The target is the Spo0A C-terminal domain-containing sporulation initiation factor of Pseudoflavonifractor phocaeensis.

Target sequence: MDIKYNKSEVKTMEIKIQKLLYSIGLTANYTGYRQMMIALEIASQEPESLCSVTKWLYPETARRCGTNWKAVERNIRTALRCAWKNSQGTLERMAGCSFDTMPKPAQFLAILAHGLSNGY

Starting minibinder: MSKEEKLEKFIKMAKKEMKKQGVDPNPSEEKLRALFKEYGLSPFAKIVLKKLIKYLKKKQQQQ

This is the structural model for those sequences.
Amino acid sequence: MDIKYNKSEVKTMEIKIQKLLYSIGLTANYTGYRQMMIALEIASQEPESLCSVTKWLYPETARRCGTNWKAVERNIRTALRCAWKNSQGTLERMAGCSFDTMPKPAQFLAILAHGLSNGY
Amino acid sequence: MSKEEKLEKFIKMAKKEMKKQGVDPNPSEEKLRALFKEYGLSPFAKIVLKKLIKYLKKKQQQQ
């Protein structure tokens, strides 16, 4: 690919993800914020990564962040706990359903990727 | 219902939806099995399935 991607399109995706994360109480100072940003970019561009999170999405996120996939999963779970505690209603509105129990990290990322597509 | 029966139910539904959207389901069988392994018969499986189908349809149209 010799043609560079449009900087405006890259900034637009980052802004969408930032707004989404702010809507569930996650700001740029939050531990794991960058890992969430990268994971959601990968999931949005390559939805197949959501089919194999431990074999693809988490390892690729970890590679880009200079860490390991278990640390990525742990940080996403911490973000999920925060969003569940403070923003469960927003998560349920994004998913279009109520949850009896807290989602798993993969389910959380699927909800957020869905919210990005729907203009949350 | 057994785990194998739930998998076959999911695969059948997913292939039906792919055909409805004009996407050939045959190349995707392994991805559908991985999707079921990750999400089971849950609302999240349908969310991911819809994203996958939309992505594959877009790639098919860009030939």

All structures and binding outcomes here are computed predictions, not laboratory measurements.

Problem: What do A34H, in the binder's second helix, and Y55A, in its third, do together?

Solution: They are predicted to impair binding. H34 touches target C51 as alanine does. Binder Y55 lies against target P47 and E48, but A55 reaches only P47. That loss may matter, despite a new salt bridge from binder K59 to target E48, though neither change is tested alone.

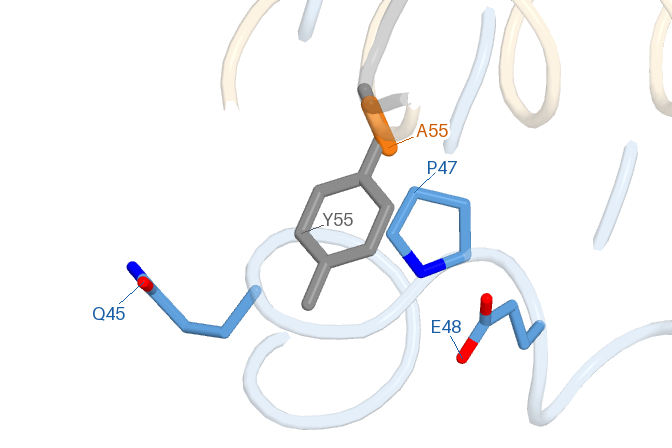
Y55A, with the old side chain in gray, the new in orange, and target Q45, P47 and E48 in blue. Throughout, dashed lines are the polar contacts of just the one model drawn; the text follows the consensus of the predictions, so the two can differ.

Problem: What happens with Y55L alone?

Solution: The predicted effect is strongly negative. Leucine also keeps target P47 and loses E48, suggesting that a hydrophobic contact with the proline is not enough here.

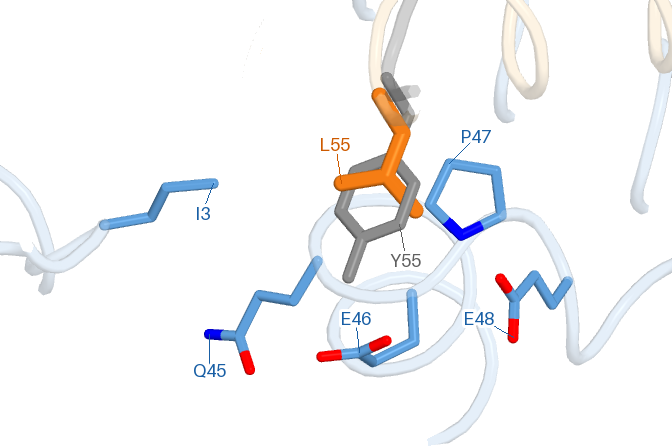
Y55L beside target I3, Q45, E46, P47 and E48.

Problem: How does the binder fare with K31I and E38Y, both in helix 2?

Solution: It is far less likely to bind, by the model. The changes remove K31's salt bridge to target E48 and replace the glutamate resting on target A106. The binder cannot be placed reliably, so there are no new contacts to explain the result.

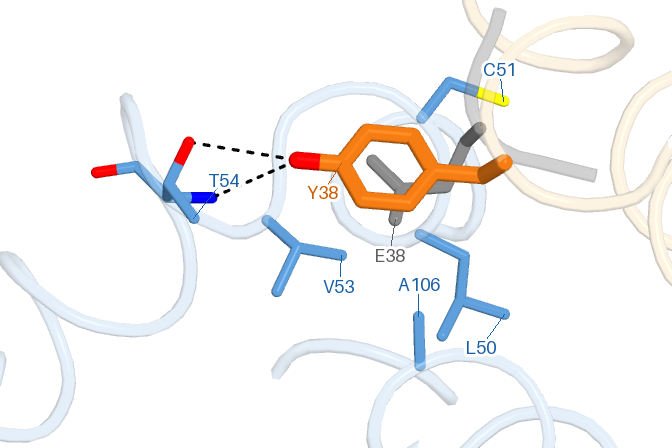
E38Y with target L50, C51, V53, T54 and A106.

Problem: What does E38L do by itself?

Solution: It is predicted to impair binding greatly. The side chain trades target A106 for C51 and V53, while binder A34 loses its contact with C51. This site may prefer a polar group, which leucine lacks.

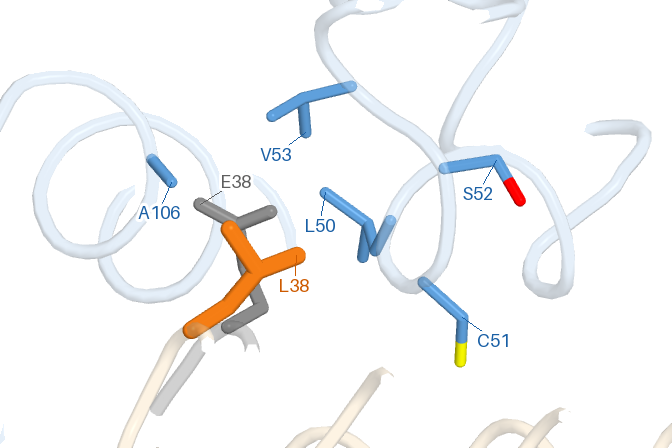
E38L among target L50, C51, S52, V53 and A106.

Problem: What follows from L35N in helix 2 and F44L in helix 3?

Solution: The predicted effect is negative. N35 still meets target C51, and L44 still meets target F99, Q107 and I111. Less hydrophobic surface at either site could be responsible, but the unchanged partners leave the cause open.

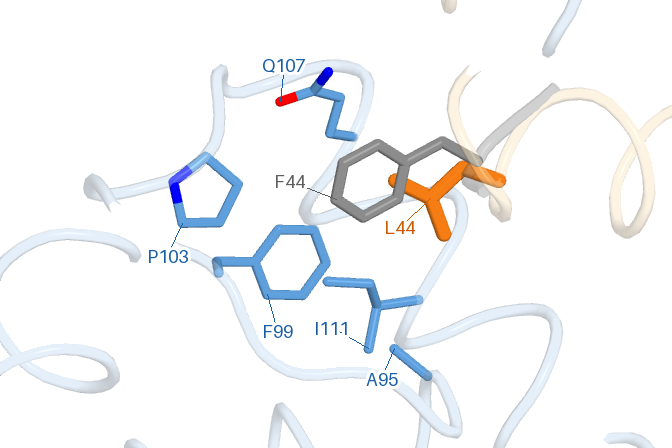
F44L facing target A95, F99, P103, Q107 and I111.

Problem: How do E38Q and F44Y affect the starting design?

Solution: They are predicted to improve binding, and both enter the parent sequence, the base for later changes. Q38 keeps target A106 and adds packing and a backbone hydrogen bond with target V53. Its amide can donate hydrogen bonds, unlike charged glutamate or leucine. Y44 retains phenylalanine's contacts with target F99, Q107 and I111. The new bond is a plausible cause, but this round cannot separate the two changes.

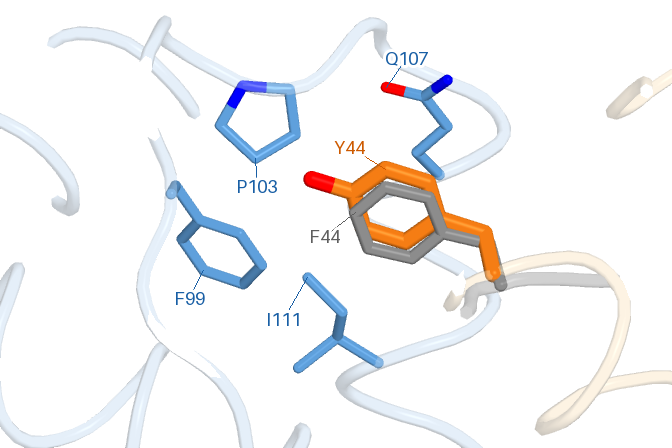
F44Y against target F99, P103, Q107 and I111.

Problem: What comes of K51L, in the binder's third helix?

Solution: The predicted effect is positive, and L51 joins the parent sequence. Lysine touches target P47 and A113 and hydrogen-bonds to S117, whereas leucine settles against A113 and H114. Binder K54 takes over the bonding to S117, and binder I47 gains target A110. Leucine probably suits the nonpolar part of this target helix, with its neighbor serving the serine.

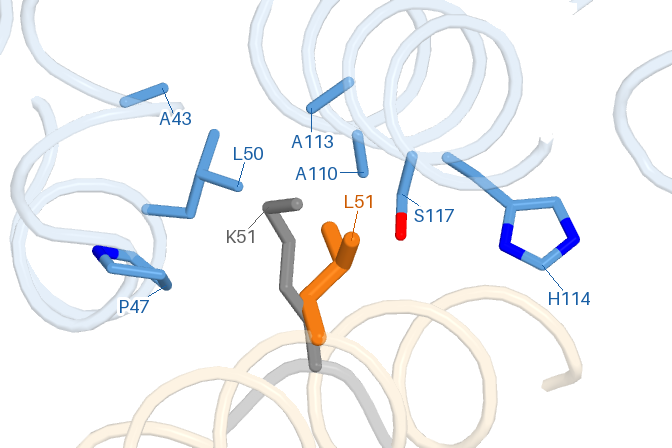
K51L with target residues including P47, A110, A113, H114 and S117.

Problem: Where does A34T, in helix 2, leave the design?

Solution: Predicted binding is about the same, so A34 stays. Alanine only grazes target C51 and S52. Threonine makes fuller contact with C51, which apparently adds little.

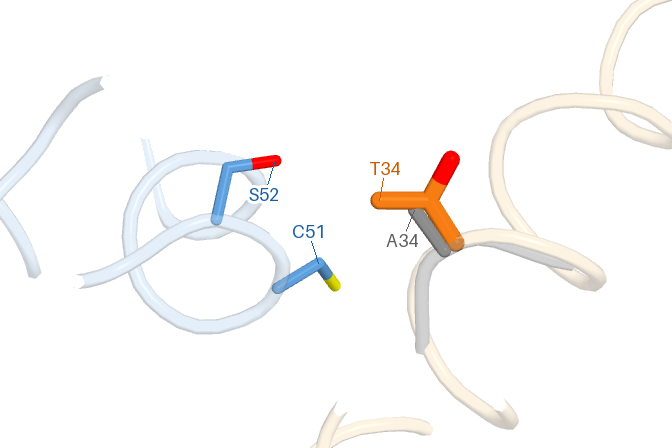
A34T next to target C51 and S52.

Problem: What is the effect of Y55R?

Solution: The predicted effect is neutral, and tyrosine is kept. In the current parent sequence, Y55 touches target I3 and P47 and hydrogen-bonds to E46. Arginine keeps P47, forms a salt bridge with E46 and bonds to the backbone of target Q45. Its length and hydrogen-donating tip may let it stand in for tyrosine where leucine cannot.

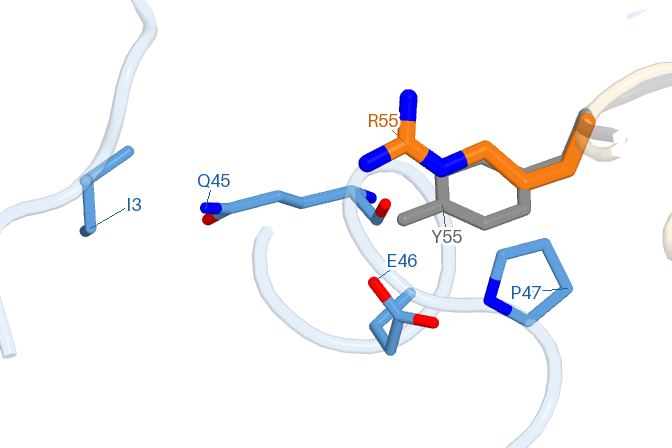
Y55R near target I3, Q45, E46 and P47.

Problem: What about K16E in helix 1 with S28Y in helix 2?

Solution: The design is about as likely to bind as before, by the model, and neither change is kept. Binder position 16 has no lasting target contact with either residue, nor does S28, and Y28 merely brushes target E48. Binder Y55 loses its hydrogen bond to target E46 at no evident cost.

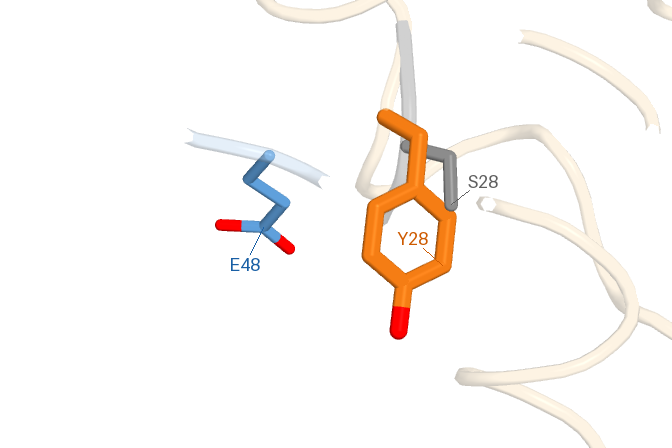
S28Y and target E48.

Problem: How does helix 2 respond to K31I and L35Q?

Solution: The pair is predicted to impair binding. I31 keeps lysine's contact with target E48 and adds C51. Q35 stays on that cysteine, but binder Q38 loses touch with it. Removing a positive charge beside E48, or putting a polar group against C51, could each be the cause.

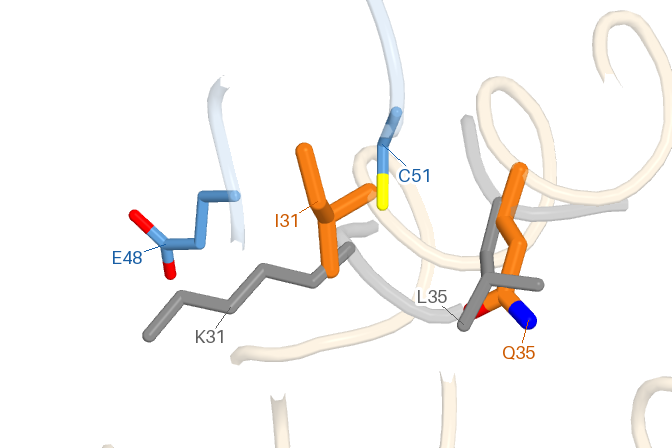
K31I and L35Q alongside target E48 and C51.

Problem: What does Y55D do in helix 3?

Solution: It makes binding far less likely, by the model, and the binder adopts a different pose. Position 55 leaves target I3, E46 and P47 for F99, D100 and T101, forming hydrogen bonds but sitting near D100's like charge. A short, negative side chain probably fits poorly beside E46 at the original site.

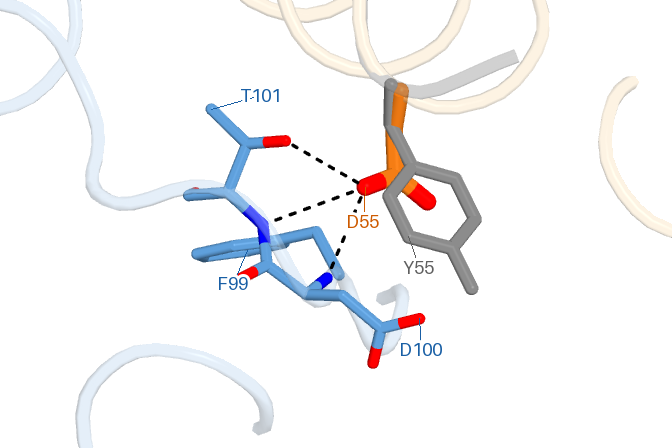
Y55D with target F99, D100 and T101, the old binder overlaid on the new pose.

Problem: What results from combining Y44L and Y55H?

Solution: The predicted effect is strongly negative. L44 keeps target F99, Q107 and I111, but H55 holds only P47, giving up I3 and E46. Binder Q38 also loses its hydrogen bond to target V53. Histidine's shorter reach and the missing ring at 44 may both contribute.

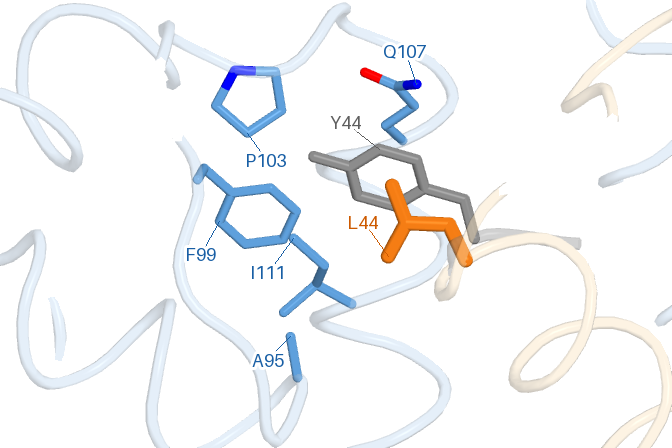
Y44L amid target A95, F99, P103, Q107 and I111.

Problem: How do the adjacent helix 2 changes Q38V and Y39W turn out?

Solution: They are predicted to impair binding. V38 keeps target C51 but loses V53. W39 still lies against target L50, A106 and Q107, but lacks tyrosine's contact with A110 and its bond to the L50 backbone. Each change removes a hydrogen bond to the target's main chain, so either could be responsible.

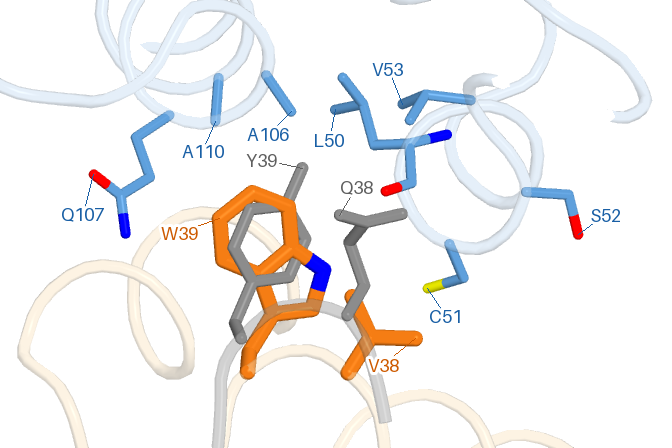
Q38V and Y39W with target residues including L50, C51, V53, A106 and A110.

Problem: What does Y44W alone bring?

Solution: The design is less likely to bind, by the model. Tryptophan keeps target F99, Q107 and I111 and adds P103, so lost contacts do not explain it. The double ring may be too bulky to sit comfortably.

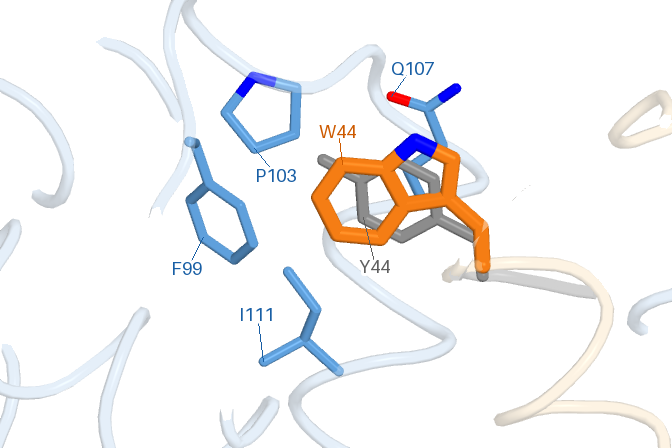
Y44W beside target F99, P103, Q107 and I111.

Problem: What happens when Y39H in helix 2 accompanies V48L in helix 3?

Solution: This round is predicted to impair binding severely. H39 retains only target Q107, losing A106, A110 and L50, backbone bond included. Neighboring binder Q38 also lets go of target V53. L48 keeps valine's contact with target L50 and adds A110. The losses point toward H39, although crowding by L48 cannot be excluded.

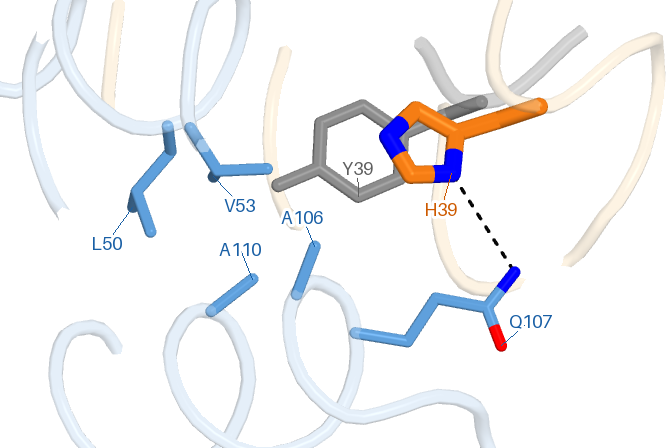
Y39H among target L50, V53, A106, Q107 and A110.

The best design overall carries E38Q, F44Y and K51L, and by the model it is far more likely to bind than the starting one.

Final sequence: MSKEEKLEKFIKMAKKEMKKQGVDPNPSEEKLRALFKQYGLSPYAKIVLKLLIKYLKKKQQQQ

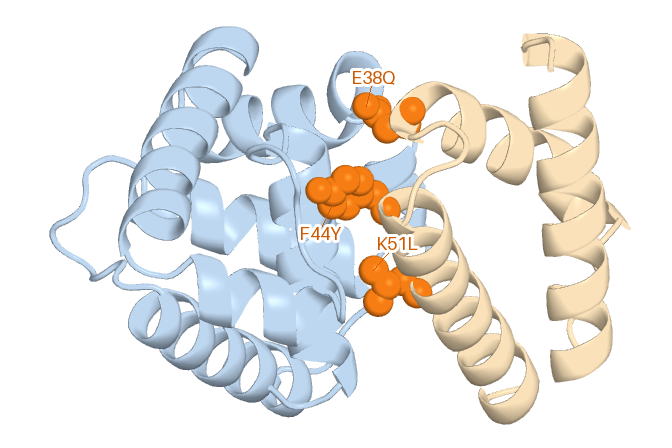
The final complex, with the target pale blue, the binder pale orange and the changed side chains as orange spheres.

For this target, the predictions favor hydrophobic packing combined with hydrogen bonds from two binder helices. On helix 2, they favor glutamine at 38 and tyrosine at 39, bonded to the backbone of target V53 and L50, with K31 and L35 retained beside target E48 and C51. On helix 3, they favor a single aromatic ring at 44 against target F99, Q107 and I111, and leucine at 51 against target A113 and H114, leaving target S117 to binder K54. Position 55 does best with a long hydrogen-bond donor, tyrosine or arginine, spanning target P47 and E46.

The predictions argue against leucine at binder position 38, tryptophan at 44, and leucine or aspartate at 55. Replacing binder K31, L35 or Y39, or putting leucine at 44, also looks unfavorable, though that evidence comes only from paired changes.